A lone tyrosine is the only aromatic residue at this site on the target, a DUF3263 domain-containing protein from Actinomycetes. It shares a largely helical surface with aliphatic residues, glutamines and a run of arginines. The binder was a 117-residue nanobody, numbered here sequentially rather than by an antibody scheme. Nothing here was measured, and every structure and outcome is a prediction.

Target sequence: MLSAQDRAALDLEARFWHFAGTKEMAIRRELGESPIRHYQRVVRLLGDPEAIAYAPMTCARLRAVLERRQRRVA

Starting nanobody: DVQLVESGGGVVQPGGSLRLSCVASGYGVLLLAVGWYRQAPGKEREKVAHILLDGRTGYADSAKGRFTISRDESKNTVYLQMNSLRPEDTAAYYCRAANIFSPGDYWGQGTLVTVSS

A model of the two together, with the target as the first chain:
């Protein structure tokens, strides 16, 4: 079951963010948690079927971004 | 900002073992894709092993069967267990981390491994 905080995190990720600094300020102000804790939540949510059902396009985009960035060390 | 500090290097005889540690700060190791690289004198830096966010690992041909990469979330550390060491494994060993939620790319300062009789 997705918490209210889980849904809010996915909603924030659904927005377009040109700069990481601006996004991290929004994470602190709007979600009330540190960027690192938010990122840990998002990584957990990308493996959660309920999160995928709630925000399928957001989850797909984030998975693609993570795979791209991991290739640097693969 | 991610900082990486390697340790565990030293002098060992052929056939010996060493465990290298890469301690991360700034981000948790479960948010980092981490690789081990090495550079012998006069040679180009080469990949040795990597571990991805989901725990999948990969190895260079020179390392397969002898080296194992792993991580310990409680210590925020990535390890390289090196067994059956050979003189050609002599190199400076570096860990590299890719920050998954930004384009950052980070290297440690390195730890020296010398394999000699």
């Amino acid at each position: 079951m997705l918490s209210a905080q889980d849904r809010a995190a996915l909603d924030l990720e659904a927005r377009f963010w040109h700069f990481a600094g601006t996004k991290e300020m929004a994470i602190r102000r709007e979600l009330g948690e540190s960027p690192i804790r938010h990122y840990q939540r998002v990584v957990r949510l990308l493996g959660d079927p309920e999160a995928i059902a709630y925000a399928p396009m957001t989850c797909a985009r984030l998975r693609a971004v993570l795979e791209r960035r991991q290739r640097r060390v693969a | 900002d991610v900082q990486l500090v390697e340790s565990g290097g030293g002098v060992v005889q052929p056939g010996g073992s060493l465990r290298l540690s890469c301690v991360a700060s700034g981000y948790g190791v479960l948010l980092l894709a981490v690789g081990w690289y090495r550079q012998a004198p006069g040679k180009e830096r080469e990949k040795v092993a990597h571990i991805l966010l989901d725990g999948r690992t990969g190895y260079a041909d020179s390392a397969k069967g002898r080296f194992t990469i792993s991580r310990d979330e409680s210590k925020n550390t990535v390890y390289l267990q090196m067994n059956s060491l050979r003189p050609e494994d002599t190199a400076a060993y570096y860990c590299r981390a890719a920050n998954i939620f930004s384009p950052g790319d980070y290297w440690g300062q390195g730890t020296l491994v010398t394999v000699s009789s």

In the starting model, the binder's CDR1 lay against the target's Tyr39, Gln40 and Val43, while CDR2 met the stretch from Glu67 to Ala74. CDR3 touched both regions and hydrogen-bonded to the target's Arg69 and Arg72. A script chose the swaps, making each design from the template, the best sequence up to that point.

## Design 1: positions 50 and 53

The swaps p.His50Met and p.Leu53His both fell in CDR2. His50 had rested on the target's Val73 and Ala74, while Leu53 lay against its Gln70 and made a backbone hydrogen bond to it. Predicted binding was weaker, and the template stayed. No reliable pose emerged, so neither the loss of a ring at 50 nor the added polarity at 53 could be singled out.

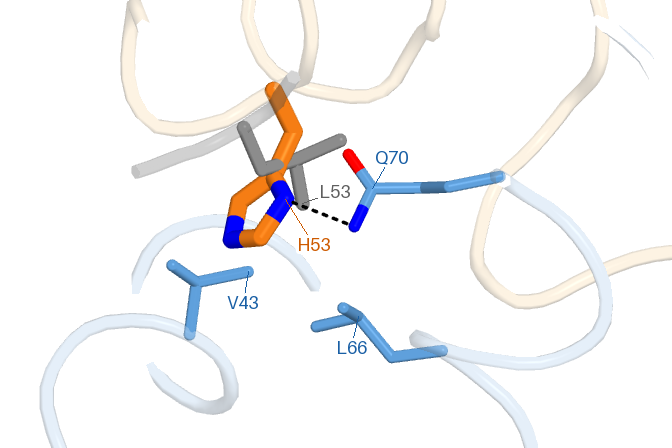
The p.Leu53His swap near the target's Val43, Leu66 and Gln70, with the old side chain gray, the new one orange and target residues blue. In every panel, a dashed line is a polar contact in that particular model; the text goes by what most predictions agree on, which may be fewer bonds.

## Design 2: position 105

In CDR3, p.Asp105Trp replaced an aspartate that only grazed the target's Arg72. This design was less likely to bind, by the model, and was dropped. It could not be placed with confidence. An acid near an arginine-rich stretch may help without close contact, or the indole may have been too bulky.

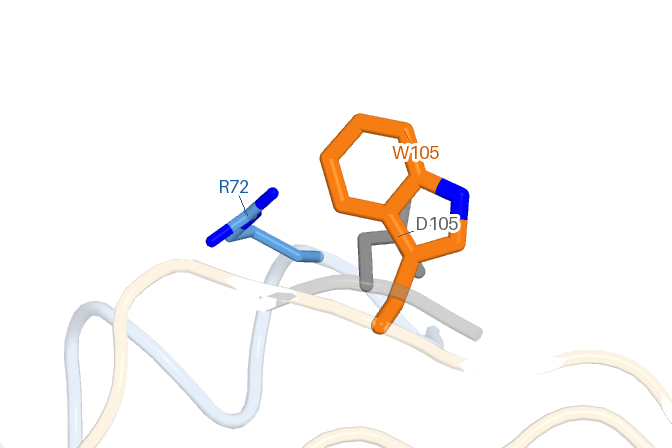
The p.Asp105Trp swap beside the target's Arg72.

## Design 3: position 53

With p.Leu53Trp, a large aromatic replaced the CDR2 leucine that touched the target's Gln70. Predicted binding was essentially unchanged, and leucine was retained. The tryptophan kept the backbone hydrogen bond and spread over the target's Val43, Leu46, Arg63, Leu66 and Gln70. However, the binder's Pro103 lost its backbone bond to the target's Arg72, and the binder's Asp54 came close to the like-charged target Glu67. There was evidently room for a ring, but such costs may have cancelled the extra packing.

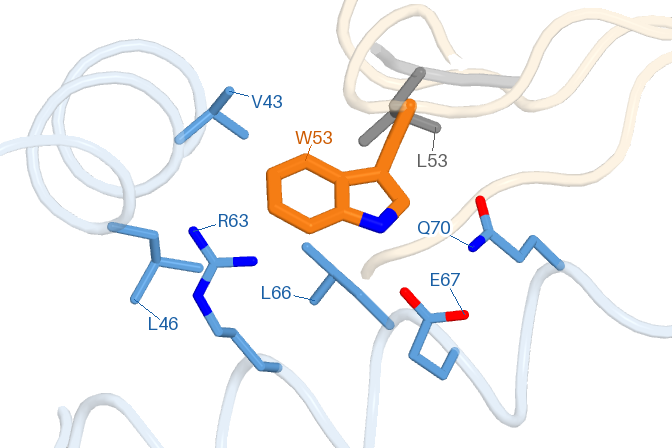
The p.Leu53Trp swap among the target's Val43, Leu46, Arg63, Leu66, Glu67 and Gln70.

## Design 4: position 101

The swap p.Phe101Leu removed a CDR3 ring that sat on the target's Tyr39, Val42 and Val43, at a position whose backbone bonded to target Arg69. The result was a predicted loss, so phenylalanine stayed. The model found no convincing pose. Leucine is also hydrophobic, but it is smaller and lacks a flat face, and it probably covered this patch less well.

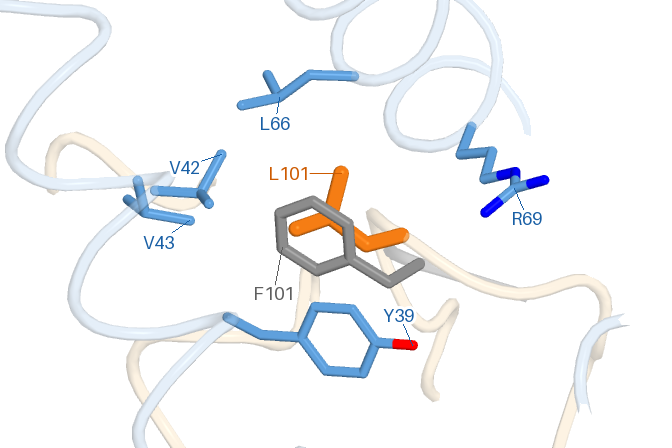
The p.Phe101Leu swap with the target's Tyr39, Val42, Val43, Leu66 and Arg69.

## Design 5: positions 52 and 104

Here p.Leu52Tyr in CDR2 came with p.Gly104Pro in CDR3. Leu52 had contacted the target's Gln70, and Gly104 had just brushed its Arg72. The pair was predicted to bind about as well as the template, and was not adopted. Tyr52 reached the target's Val73 as well as Gln70, whereas Pro104 made no lasting contact. The binder's Tyr37 gained a hydrogen bond to the backbone of target Val73, but its Pro103 lost the bond to target Arg72, and its Arg96 drew near that same positive charge. Gains and losses may have balanced.

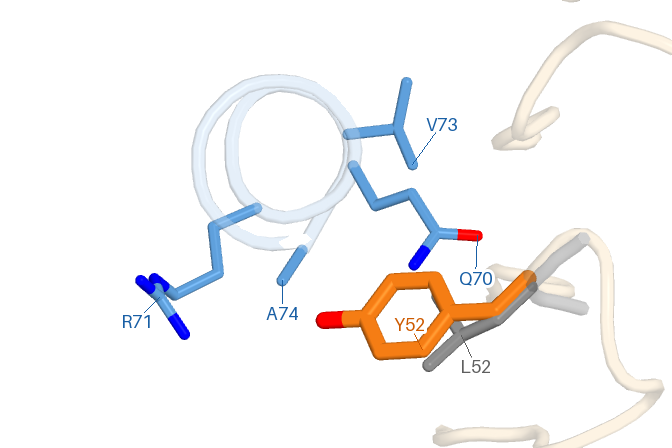
The p.Leu52Tyr swap beside the target's Gln70, Arg71, Val73 and Ala74.

## Design 6: positions 96 and 102

Two CDR3 residues changed in p.Arg96Trp and p.Ser102Asp. Arg96 had leaned on the target's Arg72 and Val73 and hydrogen-bonded to the Arg72 backbone, while Ser102 scarcely reached target Arg69. Predicted binding was much weaker, and both swaps were discarded. No dependable pose remained. Tryptophan would struggle to reproduce the arginine's reach and hydrogen bonding, though the new acid at 102 could also have contributed.

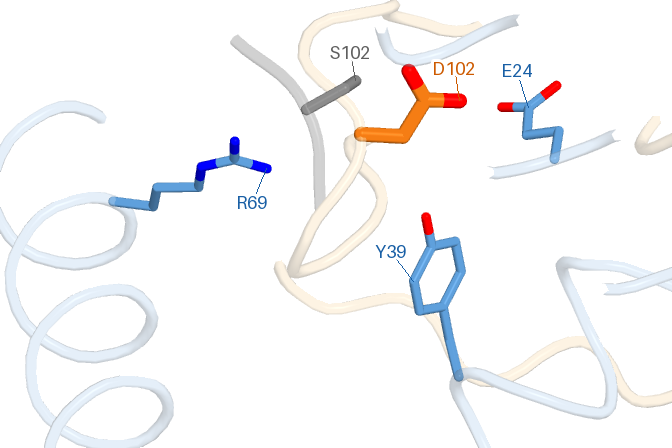
The p.Ser102Asp swap near the target's Glu24, Tyr39 and Arg69.

## Design 7: positions 35 and 101

This design combined p.Gly35Ile with p.Phe101Met. Gly35, in CDR1, had made glancing contact with the target's Val73, and Phe101 had covered its Tyr39, Val42 and Val43. A large predicted loss followed, leaving the template as it was. The complex was too uncertain to interpret. Losing the ring may have hurt as it did with leucine, and isoleucine may have crowded a spot where glycine had needed almost no room.

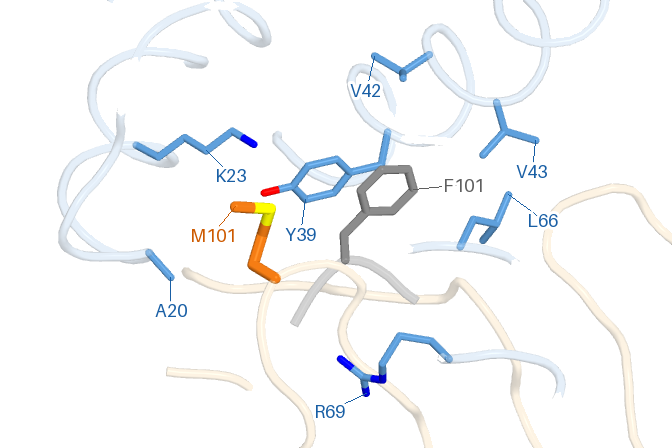
The p.Phe101Met swap with nearby target residues, including Tyr39, Val42, Val43, Leu66 and Arg69.

## Design 8: positions 31 and 33

In CDR1, p.Leu31Asn was paired with p.Ala33Tyr. Leu31 had nestled against the target's Tyr39, Gln40 and Val43, and Ala33 against its Gln70. By the model, this design was far less likely to bind, and it went no further. It had no trustworthy pose. Asparagine put a polar amide against a mostly nonpolar patch, and tyrosine needed far more space than alanine, so either could have been responsible.

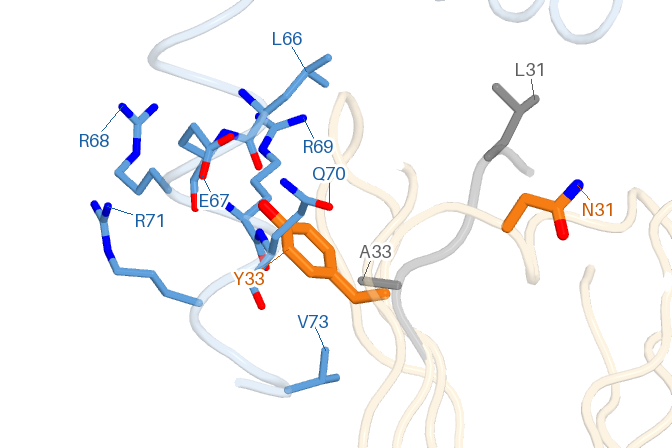
The p.Ala33Tyr and p.Leu31Asn variant laid onto the earlier design's pose, with the target's Leu66 through Arg71 and Val73.

## Design 9: positions 101 and 104

The swap p.Phe101Leu returned, now with p.Gly104Arg. The phenylalanine had occupied the patch at the target's Tyr39, and the glycine had lain at the fringe of its Arg72. Together they were predicted to impair binding, and neither was kept. Again the pose was unresolved. Leucine alone had already brought a predicted loss, so this said little about the arginine, except that it offered no rescue.

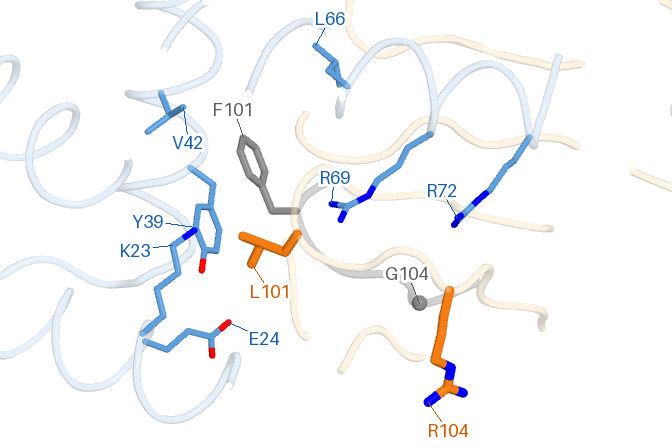
The p.Phe101Leu and p.Gly104Arg swaps with target residues including Tyr39, Val42, Leu66, Arg69 and Arg72.

## Design 10: positions 28 and 52

Next came p.Gly28Leu in CDR1 and p.Leu52Phe in CDR2. Gly28 had no consistent contact with the target, and Leu52 touched only its Gln70. This design was predicted to bind more tightly and became the template.

Leu28 now met the target's Ile36 and Gln40, and Phe52 extended across its Gln70, Val73 and Ala74. The binder's Tyr37 bonded to the backbone of target Val73, although its Pro103 lost the bond to target Arg72. Burying more nonpolar surface at both ends of the site plausibly helped, but the credit could not be divided between the swaps.

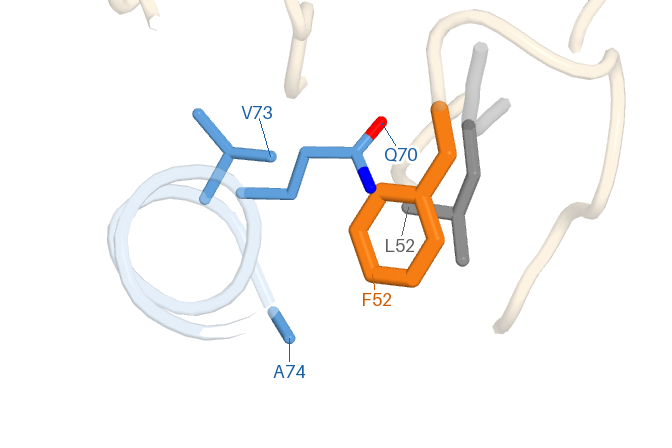
The p.Leu52Phe swap with the target's Gln70, Val73 and Ala74.

## Design 11: positions 53 and 100

On the new template, p.Leu53Asn accompanied p.Ile100Val. Leu53 now offered only its backbone bond to the target's Gln70. Ile100, in CDR3, contacted the target's Leu66, Arg69 and Gln70 and made a backbone bond to Arg69. There was no clear predicted gain or loss, and the template stood. Asn53 added packing and another hydrogen bond to target Gln70, while Val100 kept Leu66 and Gln70 but lost Arg69. An extra hydrogen bond need not pay, since polar groups must shed water to form it.

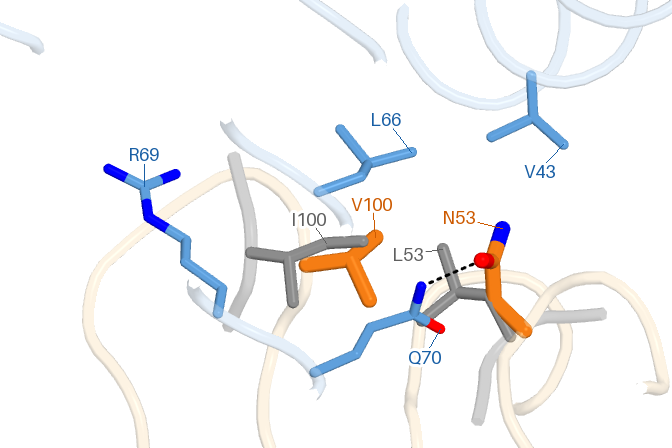
The p.Ile100Val and p.Leu53Asn swaps near the target's Val43, Leu66, Arg69 and Gln70.

## Design 12: position 31

The single swap p.Leu31Met changed a CDR1 residue that by now touched the target's Ile36, Tyr39 and Gln40. The design was predicted to bind more weakly, so leucine remained. Methionine held the target's Tyr39 and Gln40 but traded Ile36 for Val43, and the binder's Phe101 slipped off target Leu66 while gaining a backbone bond to Arg69. The branched, less flexible leucine may have seated the neighbouring loops better.

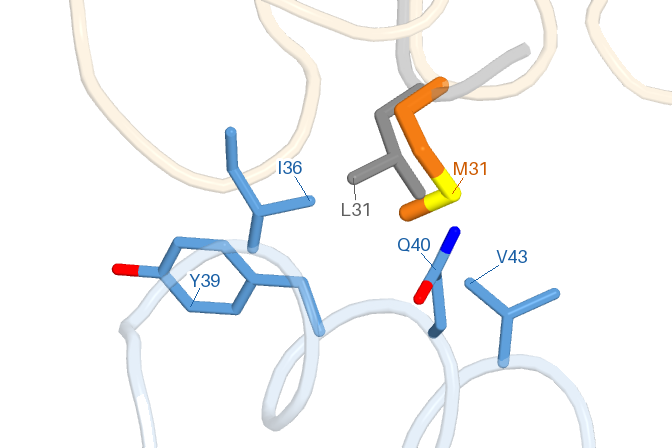
The p.Leu31Met swap with the target's Ile36, Tyr39, Gln40 and Val43.

## Design 13: position 100

This time p.Ile100Val was made alone, trimming one carbon from the residue that lay on the target's Leu66, Arg69 and Gln70. Predicted binding was stronger, and this became the template. Valine kept all those partners and the backbone bond to Arg69, so the contacts did not explain the gain. The comparison did suggest that Asn53 had offset valine's benefit in design 11.

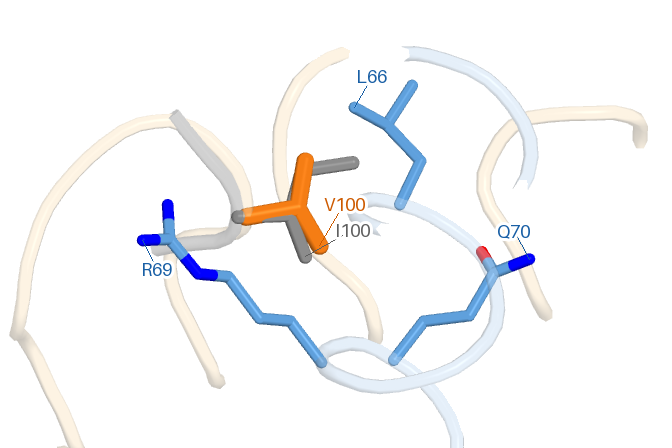
The p.Ile100Val swap against the target's Leu66, Arg69 and Gln70.

## Design 14: positions 52 and 105

The swaps p.Phe52Asp and p.Asp105Asn added an acid to CDR2 and removed one from CDR3. Phe52 had spanned the target's Gln70, Arg71, Val73 and Ala74, and Asp105 had rested against its Arg72. They were predicted to impair binding severely and were rejected. No credible pose was found. A small carboxylate would be a poor substitute for a ring on Val73 and Ala74, and neutralising 105 may have removed an attraction to the arginine.

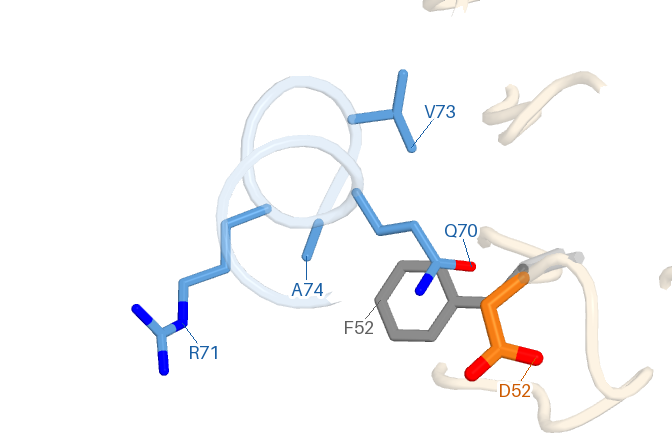
The p.Phe52Asp swap beside the target's Gln70, Arg71, Val73 and Ala74.

## Design 15: position 101

With p.Phe101Tyr, a hydroxyl was added to the ring that contacted the target's Tyr39, Val42, Val43 and Leu66. The predicted loss was large, and phenylalanine was kept. Tyrosine still touched the target's Tyr39 and Val43 and made a backbone bond to Arg69, but it lost Val42 and Leu66. The hydroxyl probably could not be accommodated in this nonpolar recess, so an aromatic ring alone was not enough.

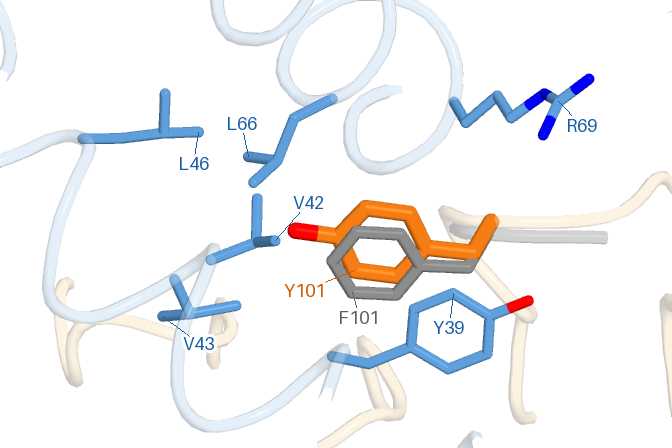
The p.Phe101Tyr swap among the target's Tyr39, Val42, Val43, Leu46, Leu66 and Arg69.

## Design 16: positions 53 and 104

Here p.Leu53Tyr was joined by p.Gly104Asp. Both old residues had engaged the target through backbone hydrogen bonds, Leu53 to Gln70 and Gly104 to Arg72. The design was more likely to bind, by the model, and replaced the template.

Both bonds survived, and Tyr53 added packing on the target's Val43, Leu66 and Gln70. The binder's Asn99 and Phe101 gained backbone bonds to target Arg72 and Arg69, respectively. Against that, the binder's Leu31 lost target Ile36 and Gln40, and its Asp54 approached target Glu67. Asp104 formed no salt bridge, though its charge may have suited the nearby arginines. Since tryptophan at 53 had also added packing without a predicted gain, the tyrosine could not be credited alone.

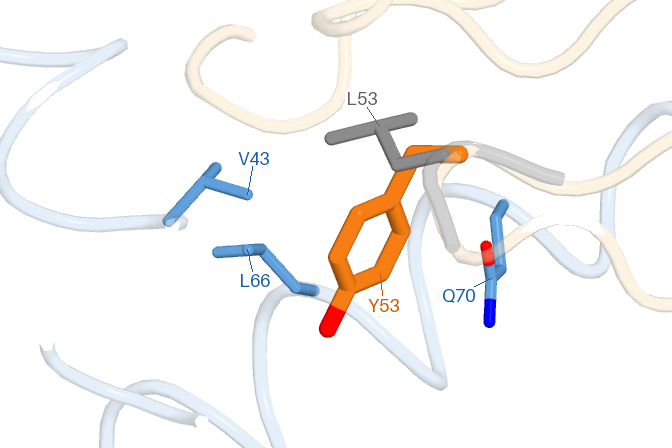
The p.Leu53Tyr swap with the target's Val43, Leu66 and Gln70.

## What the target wants

Design 16 was the best overall, carrying p.Gly28Leu, p.Leu52Phe, p.Leu53Tyr, p.Ile100Val and p.Gly104Asp. It was predicted to bind far more tightly than the starting nanobody, with a confidently modelled interface.

Final nanobody: DVQLVESGGGVVQPGGSLRLSCVASGYLVLLLAVGWYRQAPGKEREKVAHIFYDGRTGYADSAKGRFTISRDESKNTVYLQMNSLRPEDTAAYYCRAANVFSPDDYWGQGTLVTVSS

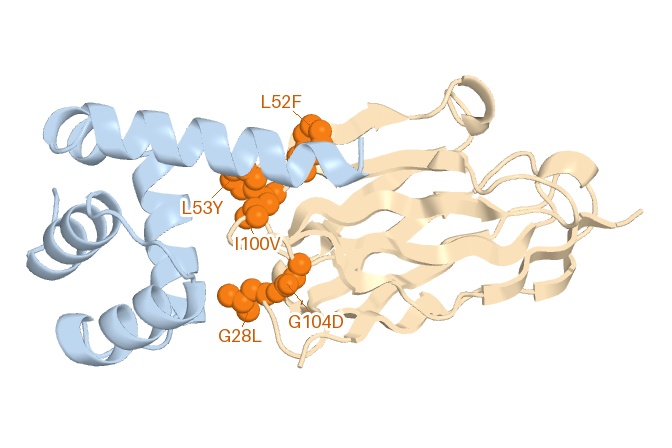
The whole final complex, with the target pale blue, the binder pale orange and the side chains that differ from the start as orange spheres.

The predictions favored phenylalanine at binder position 101, set against the target's Tyr39, Val42, Val43 and Leu66. Around it they favored leucine at 31 on target Tyr39 and valine at 100 on target Leu66 and Gln70. Leucine at 28 with phenylalanine at 52 extended the nonpolar cover to the target's Ile36 and to its Val73 and Ala74. Position 53 was more permissive, and tyrosine there was favored together with aspartate at 104. The polar part of the modelled interface rested on CDR3 backbone bonds to the target's Arg69 and Arg72, a bond from the binder's Arg96 to the Arg72 backbone, and a salt bridge from the binder's Arg56 to target Glu67.

The clearest things to avoid, by the model, were leucine or tyrosine at 101, methionine at 31 and tryptophan at 105. On the weaker evidence of paired swaps, the predictions also argued against bulk at 33 or 35, asparagine at 31, an acid at 52, and replacing the binder's His50 or Arg96.